A tryptophan sits in this binding site, with a phenylalanine beside it and a cysteine close by. Around this aromatic patch lie charged residues, mostly arginines, and a proline-rich tail. The site belongs to a CENP-V/GFA domain-containing protein from Alphaproteobacteria, and the binder is a minibinder of 92 residues.

Target sequence: MSRDAIRNAQCSCGQFRLTVRGDPEWVNMCNCYDCQRRSGSAFHIAGFFREEQVLENEGDRTLYRRPTNEGRTLDLEFCPVCGVSLLFRVKLRPGMVAIHAGCFADRDFPAPDKIWFAHRAHPWVVLPPGENMTPPPE

Starting binder: GFSEEEKELLRELLRLLFRLLRENATEETIKRAAKEWKEKHNLKAEVFVAVHPNNAVYVWIKDENGKWHEFDLDGDNEEEILEKLEDFFRRH

A model of the two together, with the target as the first chain:
Amino acid sequence: MSRDAIRNAQCSCGQFRLTVRGDPEWVNMCNCYDCQRRSGSAFHIAGFFREEQVLENEGDRTLYRRPTNEGRTLDLEFCPVCGVSLLFRVKLRPGMVAIHAGCFADRDFPAPDKIWFAHRAHPWVVLPPGENMTPPPE
Amino acid sequence: GFSEEEKELLRELLRLLFRLLRENATEETIKRAAKEWKEKHNLKAEVFVAVHPNNAVYVWIKDENGKWHEFDLDGDNEEEILEKLEDFFRRH
């Protein structure tokens, strides 16, 4: 099956689900403290897709518009039944949707190629060899 | 330390980034503007500008000892950031 094949992402209970075509444009690993908190994990990984790659987008979701400076927002969508956060959107990247890599539950999902806040990663986390988007650890 | 010219260029860079944020500029526009600013003014100070996936802009400035200092344009408003930059100049 080609890399342009269909990928399925869902929340834990399965009611909030997406179908996408192909690979993400890039994959972020973020180690900042906000991403650790909002994911409930040692780091956060999301694939960034063009909106036109989303073929199906089904189920109930709760929208949380996290305010950021200068009137911008981080728009998160999570399952109201099981609580899993599935995707987010930002005004700085119009036409893109970020889908949490873990929601694909697919060991062949592309590895992170952009690494954020490496200096805030737990010392026991081995970072992938992606591009450092912040100054490297001292 | 920083020359008075470098200090003013760094102030102007931060003001530019806040203006772009107020104008709802995209990531591409912000990154291009920062790159062009550094090239146009031959800025000698080591500066790293990043647009974070959480819809925030960060600026890092390297001090004389090679340590990066973070300026979080999502956590502080323009007045607060410029004040922190002045404190940074006093220390470095």

The tryptophan is the target's Trp116, its neighbours Phe117 and Cys30. The binder's strand 1 covers them with Ala50 and His52, while its Glu27 pairs with the target's Arg93 and its Glu70 with the target's Arg120. At the far edge, the binder's helix 1 rests on the target's Glu70. Every structure and every outcome described here is computed; none has been measured.

The starting binder is the first incumbent. Each mutant is compared with the incumbent of its moment and takes its place only if it is predicted to bind better.

### Loop position 54

The first replacement is Asn54→Asp. Asn54 sits in a binder loop, hydrogen-bonding to the target's Asp34 and Arg38 and lying against its Leu74.

From what the model says, Asn54→Asp likely has no effect on binding, and the incumbent stays. Asp54 forms a salt bridge with Arg38 and keeps Leu74, but brings a second negative charge close to Asp34. Attraction and repulsion may roughly cancel.

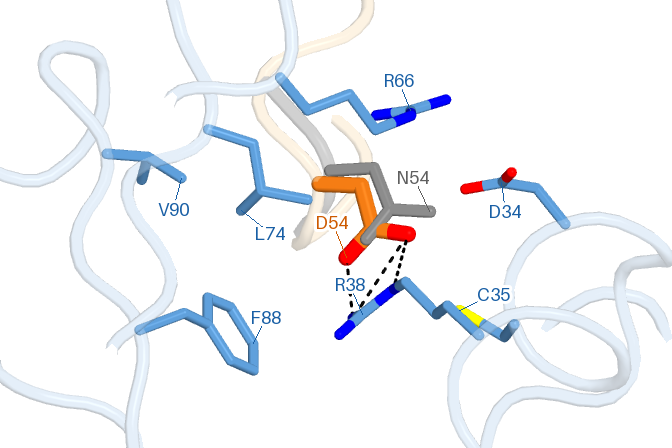
Asn54→Asp, with the old side chain gray, the new one orange and the target's residues, including Asp34, Arg38 and Leu74, in blue. The close-ups each come from a single predicted structure, whose polar contacts are dashed; a bond that most other predictions lack is treated as absent in the text.

### Strand positions 48, 56 and 72

The next mutant combines Phe48→Met + Ala56→Asp + Asp72→Asn. Phe48, on strand 1, lies against the target's Met133, Thr134 and Pro135. Ala56, on strand 2, only brushes Leu92, and Asp72, on strand 3, has no steady contact.

If we introduce all three, what we will see, by prediction, is tighter binding. The mutant becomes the incumbent. Met48 keeps only Pro135, and Asn72 still touches nothing steadily, but Asp56 gains a salt bridge with the target's Arg66. That pairing of opposite charges may contribute, though the three replacements are not separated.

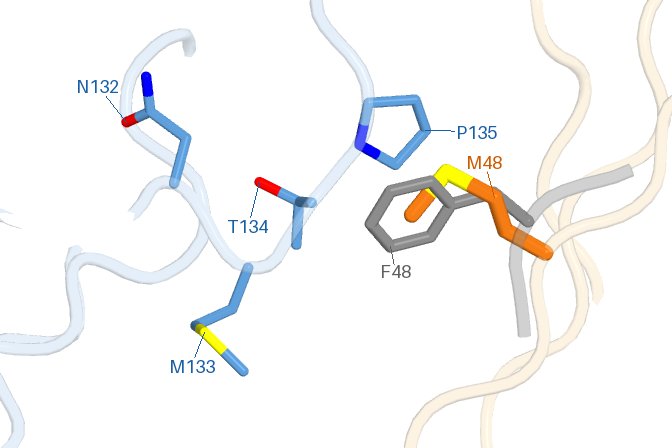
Phe48→Met beside the target's Met133, Thr134 and Pro135.

### Strand position 52

Here the replacement is His52→Tyr. His52 lies on strand 1 against the target's Cys30, Trp116 and Phe117, and its backbone hydrogen-bonds to Arg93.

After His52→Tyr, the binder is predicted to hold on to the target far more loosely than the incumbent does, so the incumbent stays. Tyr52 still stacks against Trp116 and Phe117, but loses Cys30 and the backbone hydrogen bond. The larger ring probably fits less well in the space histidine fills.

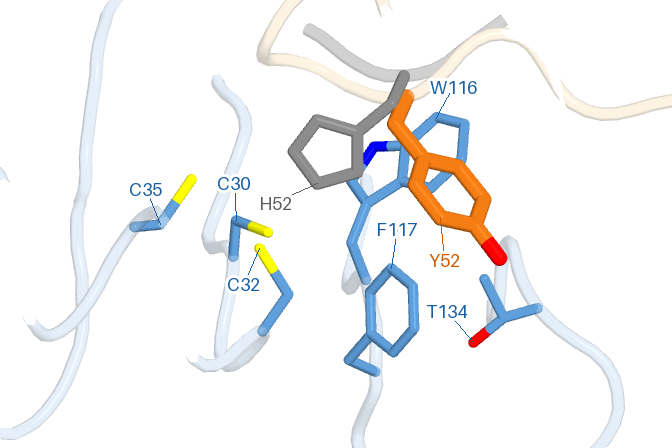
His52→Tyr beside the target's Cys30, Trp116 and Phe117.

### Loop position 74

The replacement is Asp74→Ala. In the incumbent, the side chain of this loop residue forms a salt bridge with the target's Arg72 and a hydrogen bond to the backbone of Asn69, and it rests on Thr68.

Predicted engagement of the target by the Asp74→Ala variant intensifies, and Ala74 is carried forward. Ala74 lies against Thr68 and Asn69 and hydrogen-bonds to Asn69 through its own backbone. Nearby, Leu21 regains a backbone hydrogen bond to Arg72. A smaller side chain may let the two surfaces settle closer, which would outweigh the lost salt bridge.

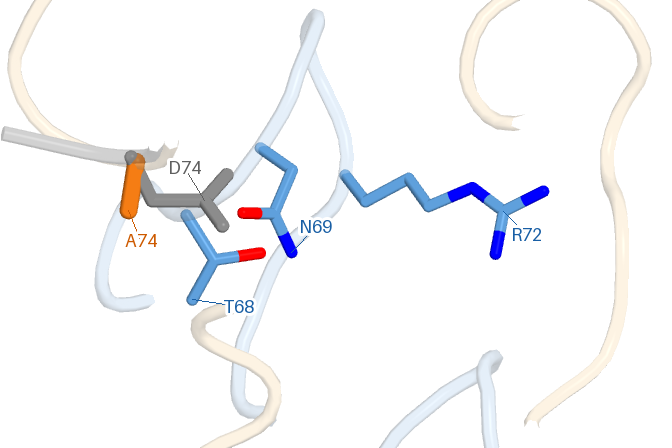
Asp74→Ala beside the target's Thr68, Asn69 and Arg72.

### Positions 20, 22 and 70

This mutant carries Leu20→Ala + Arg22→Gln + Glu70→Asp. On helix 1, Leu20 only grazes the target's Arg72 and Arg22 lies along its Glu70. On strand 3, the binder's own Glu70 forms a salt bridge with Arg120.

When introduced into this binder, the trio is predicted to impair binding to the target severely, and the incumbent stays. Gln22 hydrogen-bonds to the target's Glu70, but Asp70 makes no steady contact. Aspartate is one carbon shorter than glutamate, so the lost salt bridge is a likely cause, though not an isolated one.

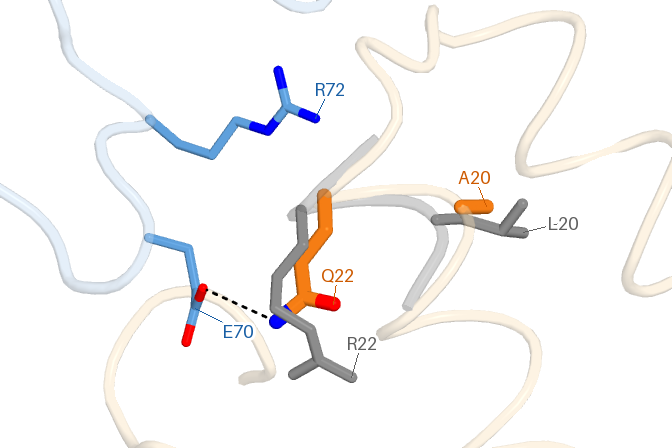
Arg22→Gln and Leu20→Ala beside the target's Glu70 and Arg72.

### Loop positions 25 and 73

The pair is Ala25→Leu + Leu73→Met. Ala25 hydrogen-bonds through its backbone to the target's Arg72; Leu73, in another loop, just reaches Asn69.

From what the model says, Ala25→Leu + Leu73→Met likely diminishes binding, and the incumbent stays. Both residues keep their old contacts, and Ile30 and Met48 even gain some, while Asn24 loses a backbone hydrogen bond to Arg72. The contacts do not clearly explain the result, nor show which replacement matters more.

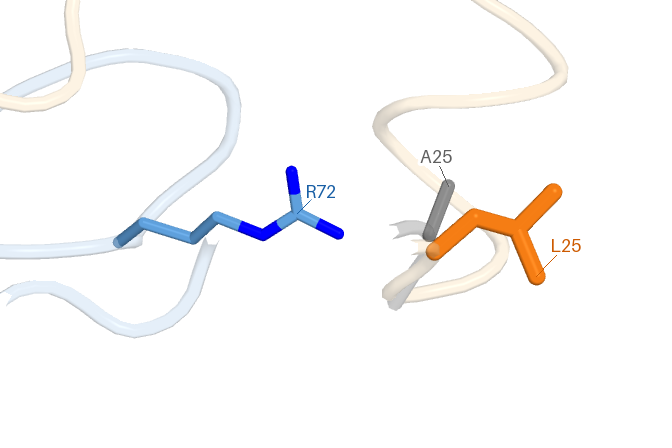
Ala25→Leu beside the target's Arg72.

### Loop position 26

The replacement is Thr26→Ile. Thr26 sits in the loop before helix 2 and rests on the target's Pro94.

If we introduce Thr26→Ile, what we will see, by prediction, is steady binding; the incumbent stays. Ile26 still covers Pro94, although Leu21 loses its contact with Leu92. Both side chains are modest in size, and proline offers a surface that either can cover.

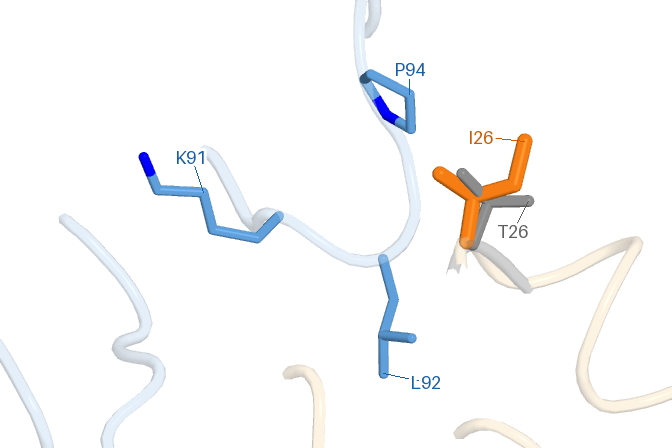
Thr26→Ile beside the target's Lys91, Leu92 and Pro94.

### Positions 18, 25 and 56

The mutant carries Phe18→Pro + Ala25→Phe + Asp56→Tyr. Phe18, on helix 1, lies against the target's Glu70; Ala25 offers its backbone to Arg72; Asp56 holds Arg66 in a salt bridge.

After these replacements, the binder is predicted to hold on to the target far more loosely than the incumbent does, and the incumbent stays. Pro18 has no steady contact, Phe25 just reaches Leu92, and Tyr56 only skims Arg66, Thr68 and Asn69. Val51 and His52 also lose backbone hydrogen bonds to Arg93. Losing the negative charge opposite Arg66 probably hurts, but the three effects cannot be separated.

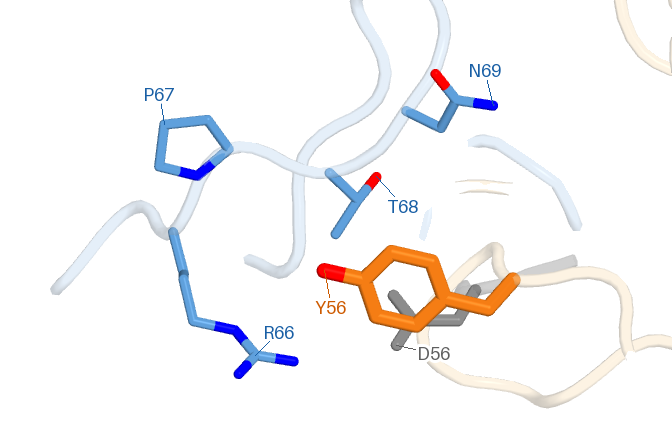
Asp56→Tyr beside the target's Arg66, Thr68 and Asn69.

### Positions 22 and 70

The pair is Arg22→His + Glu70→Arg. Arg22 lies against the target's Glu70, and the binder's Glu70 forms its salt bridge with Arg120.

Engagement of the target by this variant is predicted to wane sharply, leaving the incumbent in place. His22 keeps the target's Glu70 and adds a hydrogen bond. Arg70 reaches Phe117 but now sits near Arg120, where two positive charges should repel. That is a plausible cause, with His22 not excluded.

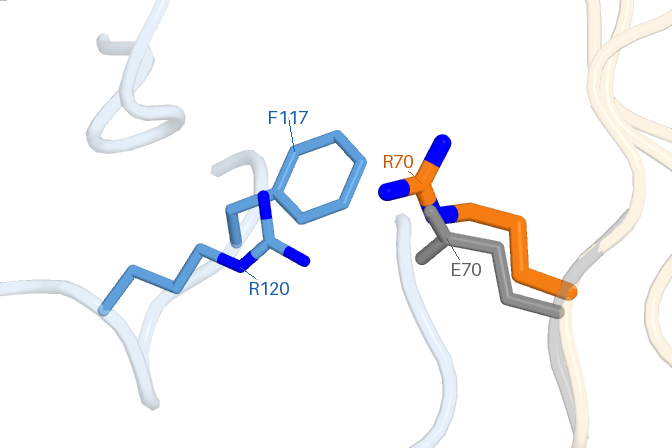
Glu70→Arg beside the target's Phe117 and Arg120.

### Strand positions 55 and 57

The pair is Asn55→Tyr + Val57→Ser, both on strand 2. Asn55 hydrogen-bonds to the target's Thr68, Asn69 and Leu92 and also lies against Val90. Val57 rests on Asn69 and hydrogen-bonds to it through its backbone.

When introduced into this binder, Asn55→Tyr + Val57→Ser is predicted to impair binding to the target severely; the incumbent stays. Tyr55 keeps only a backbone hydrogen bond, now to Arg72, and Ser57 only brushes that residue. Tyrosine's bulk may be hard to accommodate here, though the pair is not separated.

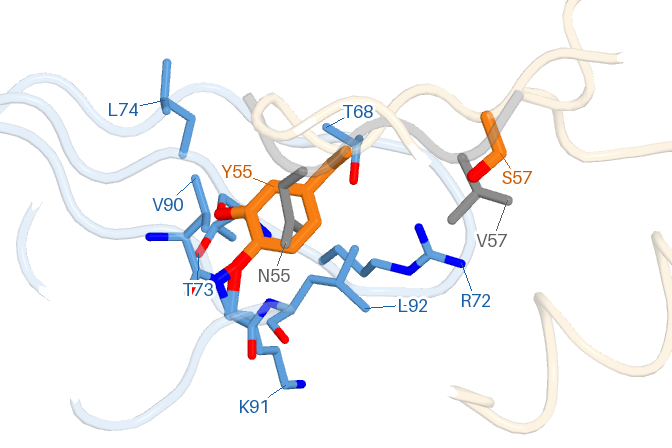
Asn55→Tyr and Val57→Ser beside the target's Thr68, Arg72, Val90 and Leu92.

### Loop position 54, second background

Asn54→Asp returns, now in a binder carrying Met48, Asp56, Asn72 and Ala74. Here Asn54 makes only light contact with its surroundings, Asp34, Arg38 and Arg66 among them.

From what the model says, Asn54→Asp likely diminishes binding, and by a large margin; the incumbent stays. Yet Asp54 gains a salt bridge with Arg38, a backbone hydrogen bond to Arg66 and contact with Leu74, again close to Asp34. Elsewhere, Leu21 loses Leu92 and Val57 loses Asn69. These contacts do not explain so large a drop.

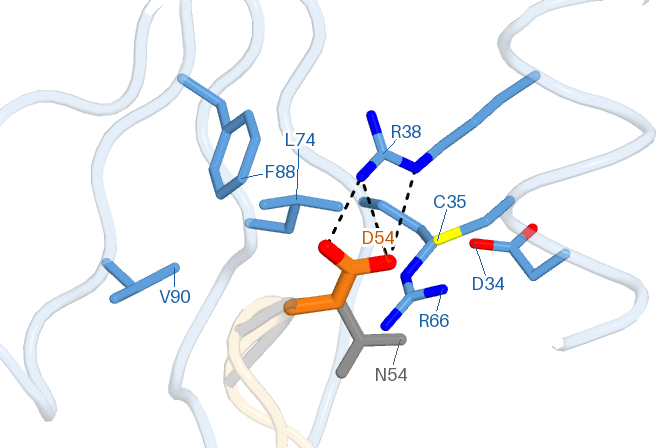
Asn54→Asp in the second background, beside the target's Asp34, Arg38, Arg66 and Leu74.

### Positions 21 and 74

The pair is Leu21→Phe + Ala74→Leu. Leu21, on helix 1, touches the target's Asn69, Glu70 and Leu92 and hydrogen-bonds to Arg72 through its backbone. Ala74 rests on Thr68 and Asn69, with a backbone hydrogen bond to the latter.

If we introduce both, what we will see, by prediction, is much looser binding, so the incumbent stays. Phe21 trades Leu92 for the side of Arg72; Leu74 keeps its neighbours but loses its hydrogen bond. Val51 also loses its backbone hydrogen bond to Arg93. The added bulk may push the surfaces apart, from either position or both.

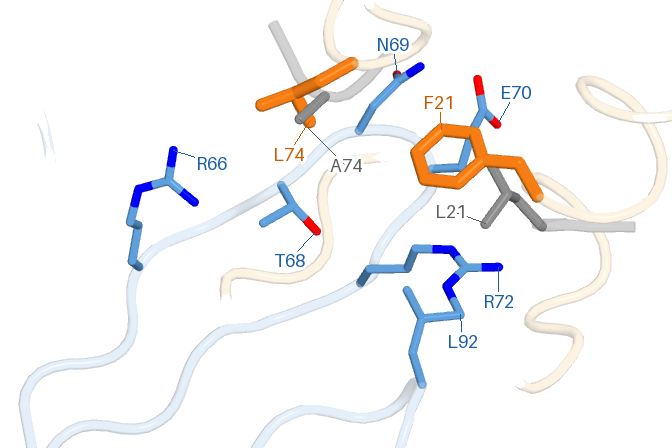
Leu21→Phe and Ala74→Leu beside the target's Thr68, Asn69, Glu70, Arg72 and Leu92.

### Loop position 73

The replacement is Leu73→Phe, alone. Leu73 only just meets the target's Asn69.

After Leu73→Phe, the binder is predicted to hold on to the target far more loosely than the incumbent does, and the incumbent stays. Phe73 gains a backbone hydrogen bond to Asn69, while Asn55 loses one to the same residue and Val57 moves off it. The larger aromatic ring may disturb its neighbours.

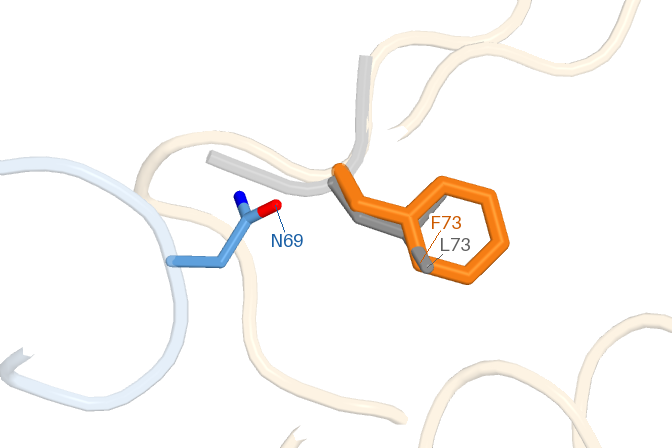
Leu73→Phe beside the target's Asn69.

### Strand position 67

The replacement is Lys67→Arg. Lys67, on strand 3, lightly touches the target's Glu138.

Engagement of the target by the Lys67→Arg variant is predicted to persist unchanged, so the incumbent stays. Arg67 lies more fully against Glu138, but the positive charge is the same, which probably explains the small difference.

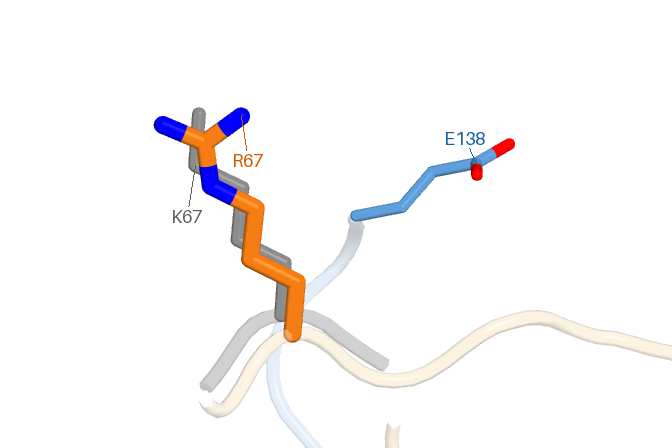
Lys67→Arg beside the target's Glu138.

### Strand positions 55 and 66

The pair is Asn55→Gly + Gly66→Arg. Asn55 has its hydrogen bonds to the target's Thr68, Asn69 and Leu92; Gly66, on strand 3, has no steady contact.

When introduced into this binder, Asn55→Gly + Gly66→Arg is predicted to improve binding to the target, and both are carried forward. Gly55 merely skims Val90, Leu92 and Arg93, and Leu21 loses several contacts. Arg66 comes near Glu138, and Asn24 gains a hydrogen bond to Lys91. Attraction between Arg66 and Glu138 may help, but the contacts leave much of the gain unexplained.

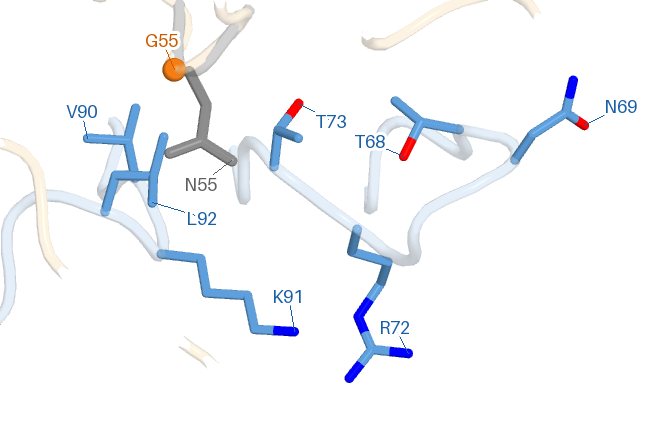
Asn55→Gly beside the target's Thr68, Asn69, Val90 and Leu92.

### Strand position 52, another ring

The replacement is His52→Phe. His52 still touches the target's Cys30, Trp116 and Phe117, with its backbone bonded to Arg93.

From what the model says, His52→Phe likely diminishes binding, again by a large margin, and the incumbent stays. Phe52 keeps the backbone hydrogen bond and both aromatic neighbours and adds Cys32 and Thr134, but loses Cys30. As with tyrosine, a ring larger than histidine's probably fits poorly.

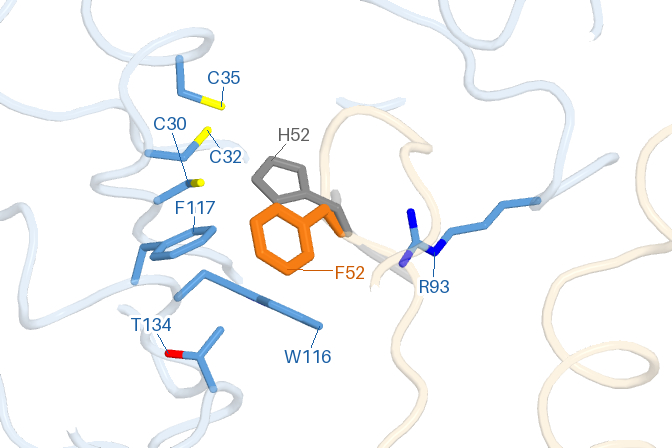
His52→Phe beside the target's Cys30, Cys32, Trp116, Phe117 and Thr134.

### Positions 26, 38 and 54

The mutant carries Thr26→Ile + Lys38→Ile + Asn54→Asp. Thr26 covers the target's Pro94, Lys38 on helix 2 has no steady contact, and Asn54 hydrogen-bonds to Asp34.

If we introduce all three, what we will see, by prediction, is steady binding; the incumbent stays. Ile26 keeps Pro94 and Ile38 still touches nothing steadily. Asp54 forms salt bridges with Arg38 and Arg66 beside the like charge of Asp34, a mixture that may again balance out.

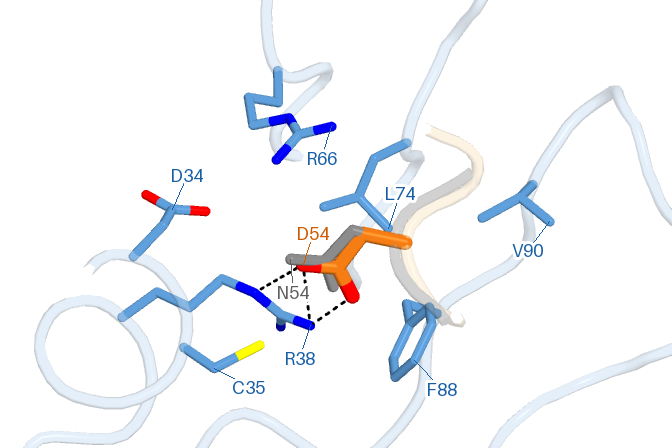
Asn54→Asp in the third background, beside the target's Asp34, Arg38, Arg66 and Leu74.

### The overall best

The best design is the incumbent carrying Met48, Gly55, Asp56, Arg66, Asn72 and Ala74. It is predicted to bind far better than the starting binder.

Final binder: GFSEEEKELLRELLRLLFRLLRENATEETIKRAAKEWKEKHNLKAEVMVAVHPNGDVYVWIKDENRKWHEFNLAGDNEEEILEKLEDFFRRH

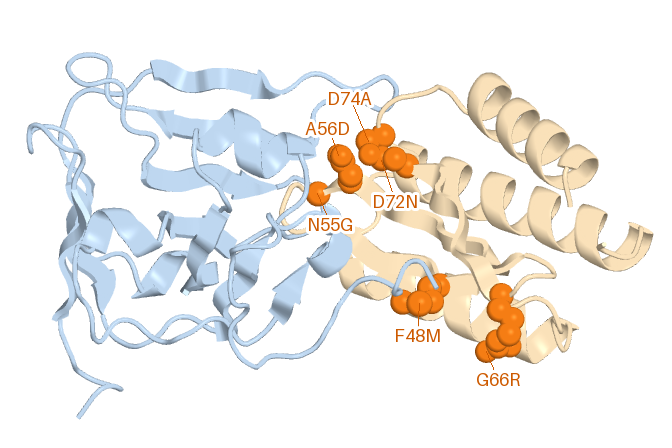
The whole final complex, with the target pale blue, the binder pale orange and the side chains that differ from the start shown as orange spheres.

### What this target wants from a binder

The predictions favor histidine at binder position 52, against the target's Cys30, Trp116 and Phe117; both larger aromatic rings tried there fare far worse. They also favor glutamate at position 70, facing Arg120, and aspartate at 56, facing Arg66, although every test of these two came with other replacements.

Where the binder passes the target's Thr68 and Asn69, small is the safer choice. Alanine at 74 does better than aspartate, and leucine there fails in company with Phe21. Glycine at 55 appears in a favorable pair and tyrosine in an unfavorable one. Leucine at 73 is best left alone: phenylalanine is clearly worse, and methionine is worse in a pair.

Some positions are forgiving. Threonine or isoleucine at 26 can cover Pro94, and lysine or arginine at 67 suits Glu138. Position 54 depends on its background: aspartate is neutral twice and strongly unfavorable once, so asparagine is the cautious choice.

The final model also relies on contacts never tested by replacement: Glu27 with Arg93, and Tyr58 and Trp60 against Phe117. It seems prudent to keep them. What the predictions advise against is bulk near Asn69, a positive charge facing Arg120, and judging a replacement by its number of contacts alone.